# Design review: an antibody Fv against FliS

The target was the flagellar export chaperone FliS from Hyphomicrobiales.

Target sequence: MFYEQARRSYENQETNFVEQTEDQHEIVRLILKELRKHLTIIVSDREIELSEQARHYSKAFTALHLLLSSIDTEKGGEISENLVTLYLYIQQQLIDGRTREEFTGDKNIVNIVADLLEAWENIR

Starting Fv: VH: QVQLVQSGAEVKKPGASVKVSCKASGYDVLLYATNWVRQAPGQGLEWMGEIDFGKGNTYYDEKFQGRVTMTRDTSISTAYMELSRLRSDDTAVYYCARSFKFLKSGFEYWGQGTTVTVSS VL: DIQMTQSPSFLSASVGDRVTITCRASQSISKSLAWYQQKPEKAPKRLIYKASTLDSGVPSRFSGSGSGTEFTLTISSLQPEDFATYYCQQDESYPSTFGQGTKLEIK

Predicted starting complex, target first:
């Protein structure tokens, strides 16, 4: 449901710049919260079933895809390039760090997303 | 257009302090840290420290600890570096440079530099 | 503190030459290495970050490689505007540190 709402709002951005801006800021905030949630579980040392592990990875990859899809690099300038680089870094950490038993990538990705979310909430 | 514009050249006597400003434009400063780097005549680059523009927290190279203070004013998008108890070997060009605080990617944009001359 | 050592300190080359500059870290910095070009009386300009990613607008004749402790900057065919001083920088850990520089001069 969350990603379907985000996708529908994103697809409506052509209709009104002001409405898109308000919706888009909130949608990005929600996607970042979802990403933080699933990354937190992925990097934790808790034992979880492989099917639940797979679900958290799937949700994290979907969140990253939506964040990447929301960036207009032709008009976003240098900040858009930095965000793309960051999201691709997190994605690569998930790919390289995934094992059957524990995440072996950069566990700091959770703190990075948490700090980005805090900064995002203060941008007007 | 990302720009970092620094304050003008300074001439100081030993024992004085200098405060260099770095005004940012063309980007959202809350996502970045401001770094200060100096370069003595004919020498290499020396990192002094950084300030997280959004949170205001700082990290200083130990070599400057106790003499350097980095601050910022978010309302005018300006960072400051103050170096106290100046010595002649503090004569250098002082640069501000920004880093994206969520990546370890070095410094994409630099100010034009501020020449500080310390002479008796 | 992580020491960054560049080699060579001075390099004389002709237009069209291929040159390689190396940078060695005293401990692993993963890929957290940037390369800068500095011309006289100018601020440094970042060329490469994360060891191998070219900045926007930097000519494709520049390339970077390496991970861990050993890194290289390569210029495949020198142009007149490439004669400058080059610095590597690590920002894996505090304090951030620069190599001592490589001055590239026209032969």
């Amino acid at each position: 449901m969350f990603y379907e709402q985000a996708r529908r709002s994103y697809e409506n951005q052509e209709t009104n710049f002001v409405e898109q801006t308000e919706d888009q800021h909130e949608i990005v905030r929600l996607i970042l919260k979802e990403l933080r949630k699933h990354l937190t579980i992925i990097v934790s040392d808790r034992e979880i079933e492989l099917s639940e592990q797979a679900r958290h990875y799937s949700k994290a990859f979907t969140a990253l895809h939506l964040l990447l899809s929301s960036i207009d690099t032709e008009k976003g300038g240098e900040i858009s390039e930095n965000l793309v680089t960051l999201y691709l870094y997190i994605q690569q950490q998930l790919i390289d760090g995934r094992t059957r038993e524990e995440f072996t990538g950069d566990k700091n990705i959770v703190n990075i997303v948490a700090d980005l979310l805090e900064a995002w909430e203060n941008i007007r | 257009q990302v720009q970092l514009v620094q304050s003008g050249a300074e001439v100081k006597k030993p024992g004085a302090s200098v405060k260099v400003s770095c005004k940012a434009s063309g980007y959202d400063v809350l996502l970045y840290a401001t770094n200060w780097v100096r370069q003595a005549p004919g020498q290499g680059l020396e990192w002094m420290g950084e300030i997280d523009f959004g949170k205001g927290n700082t990290y200083y190279d130990e070599k400057f600890q106790g003499r350097v203070t980095m601050t910022r004013d978010t309302s005018i998008s300006t960072a400051y570096m103050e170096l106290s108890r100046l010595r002649s070997d503090d004569t250098a060009v002082y640069y501000c440079a920004r880093s994206f605080k969520f990546l370890k990617s070095g410094f994409e944009y630099w100010g034009q530099g501020t020449t500080v001359t310390v002479s008796s | 503190d992580i020491q960054m050592t560049q080699s060579p300190s001075f390099l004389s080359a002709s237009v069209g030459d291929r040159v390689t500059i190396t940078c060695r870290a005293s401990q692993s910095i993963s890929k957290s290495l940037a390369w800068y070009q500095q011309k006289p009386e100018k601020a440094p300009k970042r060329l490469i970050y994360k060891a191998s990613t070219l900045d926007s607008g930097v000519p494709s004749r520049f390339s970077g490689s390496g991970s861990g402790t050993e890194f290289t900057l390569t210029i495949s065919s020198l142009q007149p505007e490439d004669f400058a001083t080059y610095y590597c920088q690590q920002d894996e850990s505090y304090p951030s540190t620069f190599g001592q520089g490589t001055k590239l001069e026209i032969k």

Every structure described here, and every gain, loss or lack of change, was estimated by computation rather than measured.

## 1. VH F100Y

The swap VH F100Y in CDR-H3 (numbering is sequential along each chain) was strongly disfavored by the calculation. VH Phe100 had rested against FliS Asn82 and Leu86, whereas the tyrosine candidate could not be placed reliably on the target. Tyrosine adds only a hydroxyl, which suggested that this site lacked either room or a polar partner for it. The starting Fv remained the template, the best design so far.

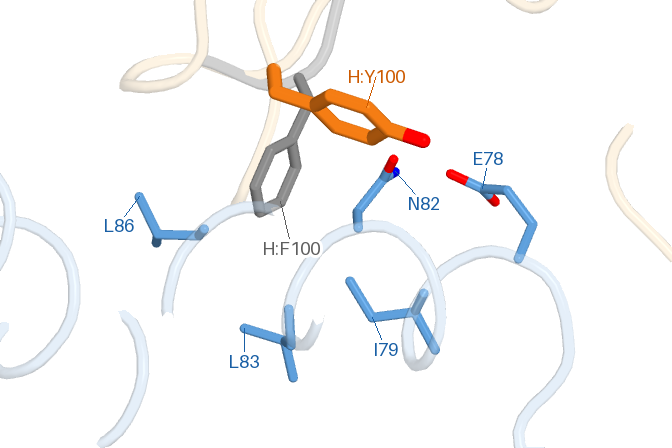
VH F100Y overlaid on the template's pose, with the old side chain in gray, the new one in orange and FliS residues, including Ile79, Asn82 and Leu86, in blue. In every panel, a dashed line is a polar contact in that particular model; the text follows the consensus of the predictions, so the two can differ.

## 2. VH L103I

With VH L103I, also in CDR-H3, the candidate was expected to be a much weaker binder, and the template was kept. The leucine had packed against FliS Thr85 and Leu86; with isoleucine, no dependable binding mode emerged. The two are alike in size and hydrophobicity, so isoleucine's branch next to the backbone was the likely difficulty.

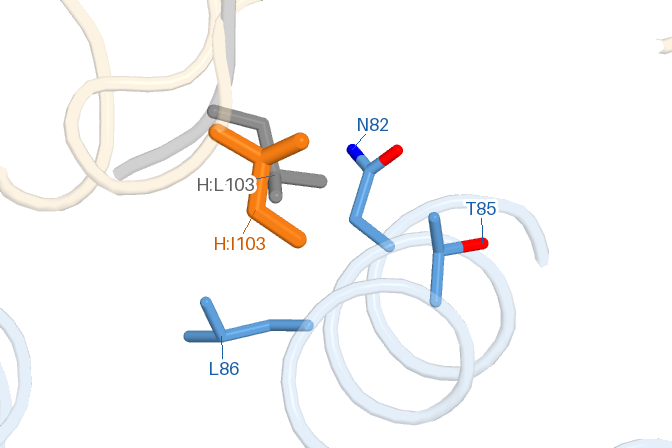
VH L103I overlaid on the template's pose, beside FliS Asn82, Thr85 and Leu86.

## 3. VH D28L + VH F102Y + VL K31S + VL D55H

The combination VH D28L + VH F102Y + VL K31S + VL D55H was computed to be favorable and became the template. In CDR-H1, VH Asp28 had touched only FliS Ile123, while leucine reached Ile79, Ala119 and Trp120 as well, a hydrophobic patch plausibly better suited to it than to a carboxylate. In CDR-H3, VH Tyr102 kept the phenylalanine's contacts with FliS Leu86, Ile112 and Asp115, gave up Leu116 and added a hydrogen bond to Asp115. In CDR-L2, VL His55 hydrogen-bonded to FliS Glu78, where aspartate had made no lasting contact. VL position 31, in CDR-L1, had no regular partner before or after.

The Fv also shifted. VH Leu30 gained FliS Ala119, VH Leu31 moved from FliS Ile79 and Ile123 to Leu116 and Ala119, and VH Arg98 lost its salt bridge to FliS Glu78. The gain could not be assigned to any single swap.

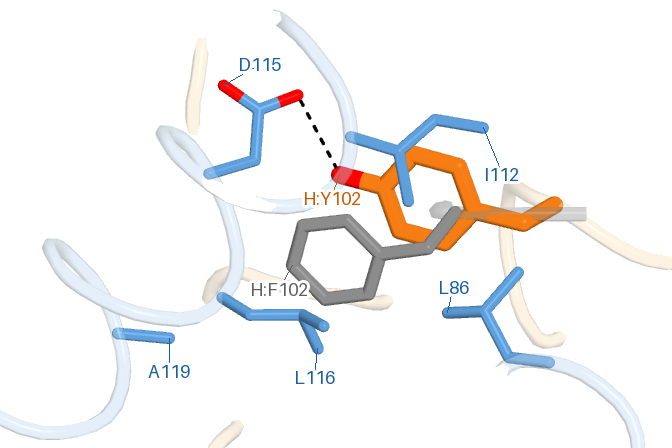
VH F102Y among FliS Leu86, Ile112, Asp115, Leu116 and Ala119.

## 4. VH L103S

The calculation disfavored VH L103S, so it was not carried forward. In the shifted template, VH Leu103 lay against FliS Asn82 and Thr85, and the shorter, polar serine held no persistent contact. Lost packing probably explained the decline. The penalty was milder than isoleucine's on the earlier template, hinting that an ill-fitting shape cost more here than a gap.

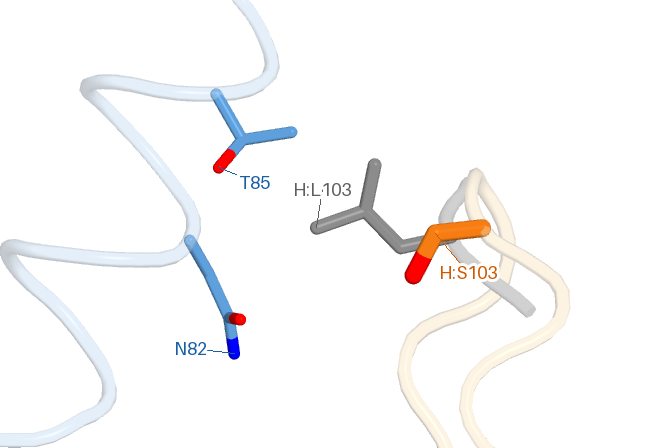
VH L103S next to FliS Asn82 and Thr85.

## 5. VH Y27L + VH Y32F + VH F100L + VH Y102W

Together, VH Y27L + VH Y32F + VH F100L + VH Y102W were computed to be highly unfavorable, leaving the template unchanged. In CDR-H1, VH Tyr27 had contacted FliS Ile123, and VH Tyr32 had leaned on FliS Ile79 while hydrogen-bonding to Asn82. In CDR-H3, VH Phe100 and Tyr102 had between them covered FliS Asn82, Leu86, Ile112 and Asp115.

The candidate's position was too uncertain to reveal new contacts. The swaps removed the hydroxyls that had bonded to FliS Asn82 and Asp115 and reshaped several packing side chains, and any of these changes could have contributed.

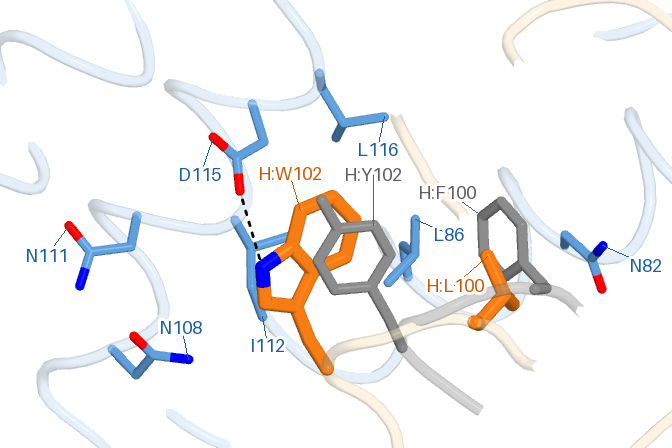
VH Y102W + VH F100L near FliS Asn82, Leu86, Ile112 and Asp115.

## 6. VH Y109N

VH Y109N gave a candidate expected to be a stronger binder, and it took over as the template. The tyrosine, at the end of CDR-H3, had packed against FliS Glu78, while asparagine made no consistent contact in this candidate. The contacts did not explain the gain, although a smaller polar residue may have sat more easily near the carboxylate.

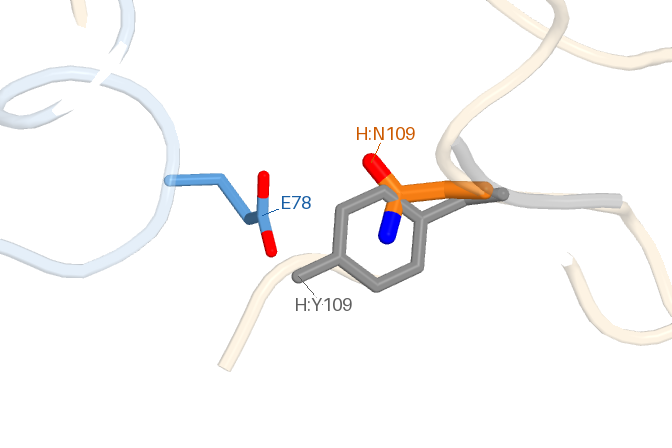
VH Y109N beside FliS Glu78.

## 7. VH L103I

On the updated template, VH L103I was heavily disfavored by the calculation and was dropped. Leucine had packed against FliS Asn82 and Thr85, and isoleucine again left the complex poorly defined. The same result on two templates supported the inference that this loop position tolerated branching near the backbone badly.

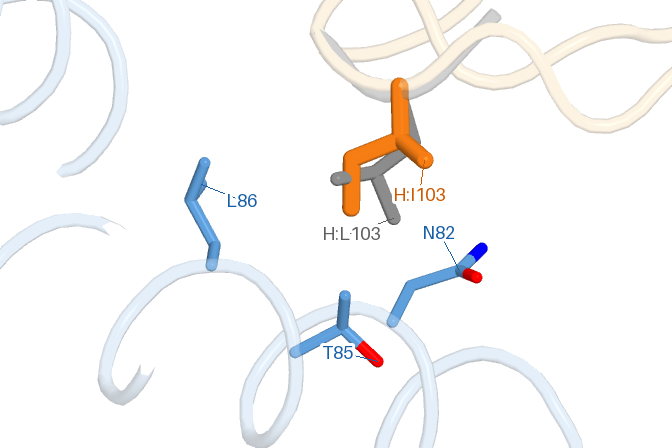
VH L103I with FliS Asn82, Thr85 and Leu86.

## 8. VH Y32F + VH K55R + VH E108Q + VL H55Q

The candidate carrying VH Y32F + VH K55R + VH E108Q + VL H55Q was expected to be a far weaker binder, and none of its swaps was kept. All the replaced residues had made polar contacts. VH Tyr32 and, in CDR-H3, VH Glu108 had hydrogen-bonded to FliS Asn82, VH Lys55 in CDR-H2 had formed a salt bridge with FliS Asp115, and VL His55 had bonded to FliS Glu78. Disruption of this network was a plausible cause, but no trustworthy arrangement was obtained and the swaps' effects could not be separated.

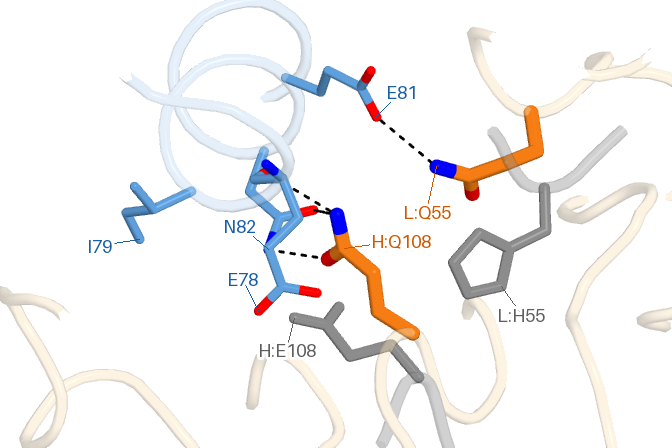
VH E108Q + VL H55Q near FliS Glu78, Ile79, Glu81 and Asn82.

## 9. VH E108Q

Taken alone, VH E108Q was computed to be strongly unfavorable, so the template retained glutamate. That glutamate sat close to the like-charged FliS Glu78, and neutralizing it might have seemed helpful. Glutamine even preserved both the packing against FliS Glu78 and the hydrogen bond to Asn82, leaving the loss unexplained by the contacts. This swap could have been enough to account for the previous candidate's decline, though that did not clear the others.

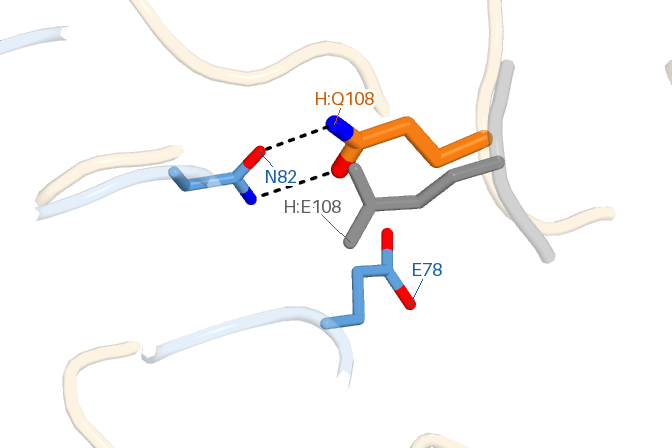
VH E108Q beside FliS Glu78 and Asn82.

## 10. VH L31V

The calculation strongly disfavored VH L31V in CDR-H1, and the template stood. Leucine had lain along a FliS helix at Asp115, Leu116 and Ala119; with valine, the Fv found no well-defined placement. The shorter side chain, branched beside the backbone, probably could not cover the same surface.

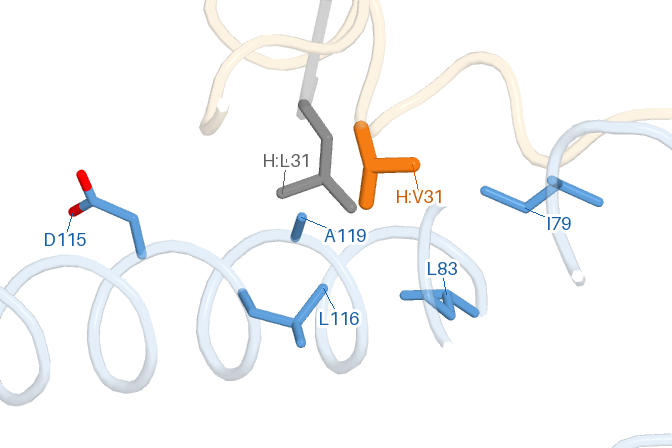
VH L31V among FliS Ile79, Leu83, Asp115, Leu116 and Ala119.

## 11. VH Y102R

VH Y102R was expected to make the Fv a much weaker binder and was set aside. Tyrosine had packed against FliS Leu86, Ile112 and Asp115 and hydrogen-bonded to Asp115. Arginine lay against FliS Asn111 and Ile112 and formed a salt bridge with Asp115, while VH Leu103 picked up FliS Leu86. The new charge pair apparently could not make up for the ring's fit on this partly hydrophobic surface.

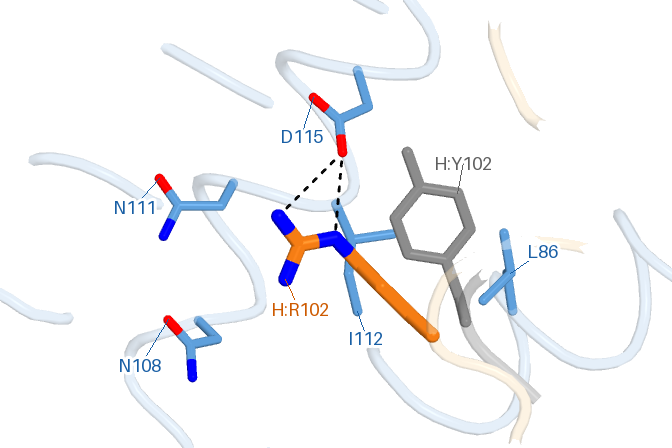
VH Y102R with FliS Leu86, Asn111, Ile112 and Asp115.

## 12. VH Y27T

VH Y27T in CDR-H1 was favored by the calculation and entered the template. Tyrosine had packed against FliS Ile123, which threonine only grazed. Reduced contact offered no direct explanation for the gain, though a smaller residue may have let the loop settle better around the neighboring VH Leu28.

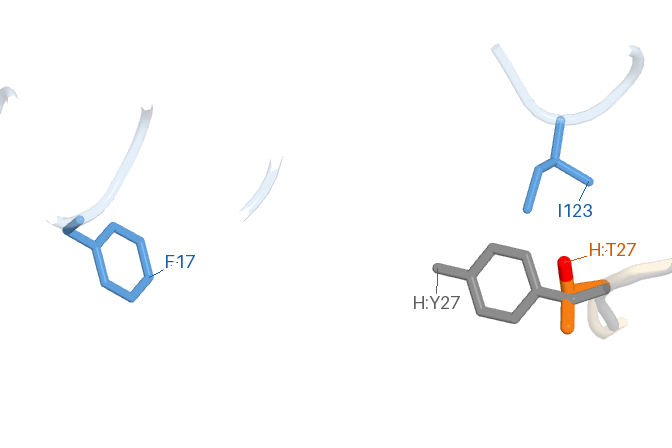
VH Y27T near FliS Phe17 and Ile123.

## 13. VH F100T

The swap VH F100T was computed to be very unfavorable, and the template kept phenylalanine. The ring by then spanned FliS Ile79, Asn82 and Leu86, on successive turns of a helix. Threonine yielded no credible complex, presumably because it was too small and polar to replace that packing.

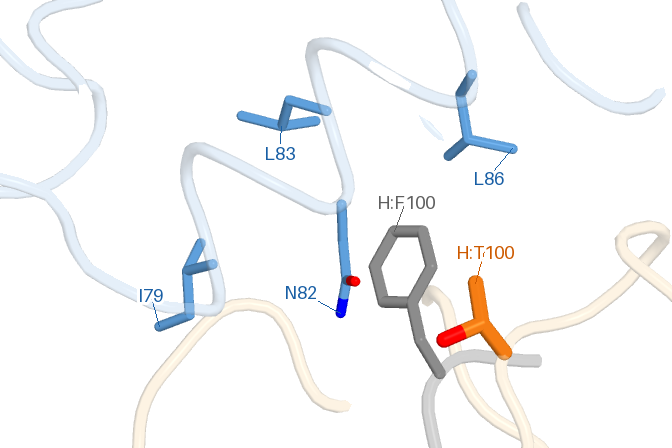
VH F100T facing FliS Ile79, Asn82, Leu83 and Leu86.

## 14. VH F100N

With VH F100N, a far weaker binder was expected, and the template did not change. The ring's packing against FliS Ile79, Asn82 and Leu86 again gave way to an uncertain placement. Read alongside tyrosine and threonine, asparagine suggested a need for a large, wholly nonpolar side chain. Leucine had appeared only in a disfavored combination, so whether the ring itself was essential remained open.

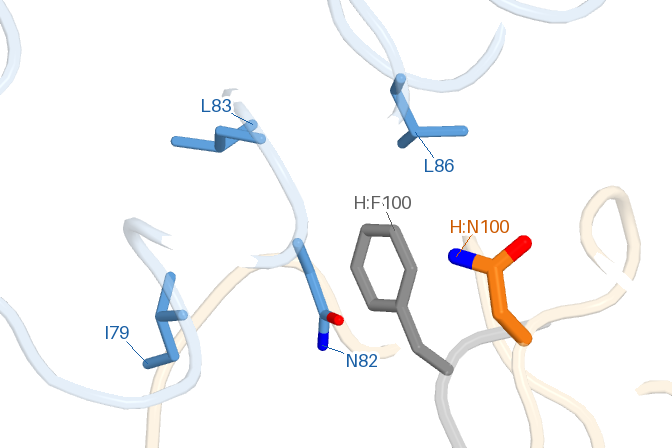
VH F100N beside FliS Ile79, Asn82, Leu83 and Leu86.

## The resulting design and what FliS wants

Candidate 12 was the best overall and was expected to be a much stronger binder than the starting Fv. It carried VH Y27T + VH D28L + VH F102Y + VH Y109N + VL K31S + VL D55H. Its interface was predicted with confidence and included a hydrogen bond from VH Asn109 to FliS Glu78 that had not been evident when that swap was introduced.

Final Fv: VH: QVQLVQSGAEVKKPGASVKVSCKASGTLVLLYATNWVRQAPGQGLEWMGEIDFGKGNTYYDEKFQGRVTMTRDTSISTAYMELSRLRSDDTAVYYCARSFKYLKSGFENWGQGTTVTVSS VL: DIQMTQSPSFLSASVGDRVTITCRASQSISSSLAWYQQKPEKAPKRLIYKASTLHSGVPSRFSGSGSGTEFTLTISSLQPEDFATYYCQQDESYPSTFGQGTKLEIK

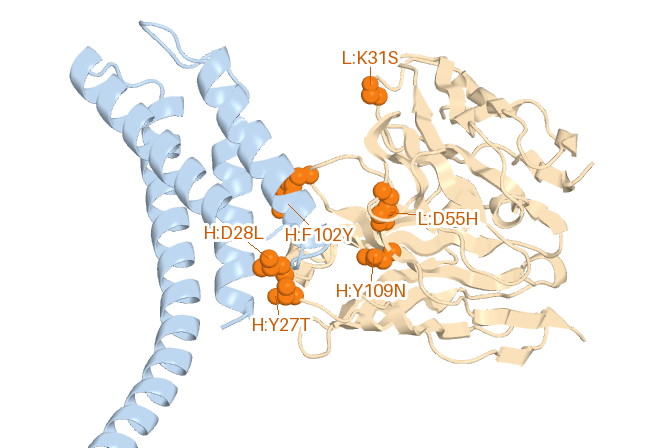
The whole final complex, with FliS in pale blue, the Fv in pale orange and the side chains that differ from the start as orange spheres.

The predictions favored hydrophobic packing across the FliS helices. VH Phe100 covered FliS Ile79, Asn82 and Leu86, with VH Leu103 alongside on FliS Asn82 and Thr85. Leucines at VH 28, 30 and 31 covered the patch around FliS Leu116, Ala119, Trp120 and Ile123. At VH 102, the best design used a tyrosine that both packed against FliS Ile112 and hydrogen-bonded to Asp115.

Polar partners bordered this core: VH Tyr32 and Glu108 for FliS Asn82, VH Lys55 for FliS Asp115 and Glu118, and VH Asn109 and VL His55 for FliS Glu78. Smaller polar residues were favored over tyrosine at VH 27 and 109.

The predictions argued against polar groups at VH 100, valine at VH 31, isoleucine or serine at VH 103, arginine at VH 102 and glutamine at VH 108. At these positions they favored keeping the existing side chain, even when a swap looked conservative or offered a better charge match.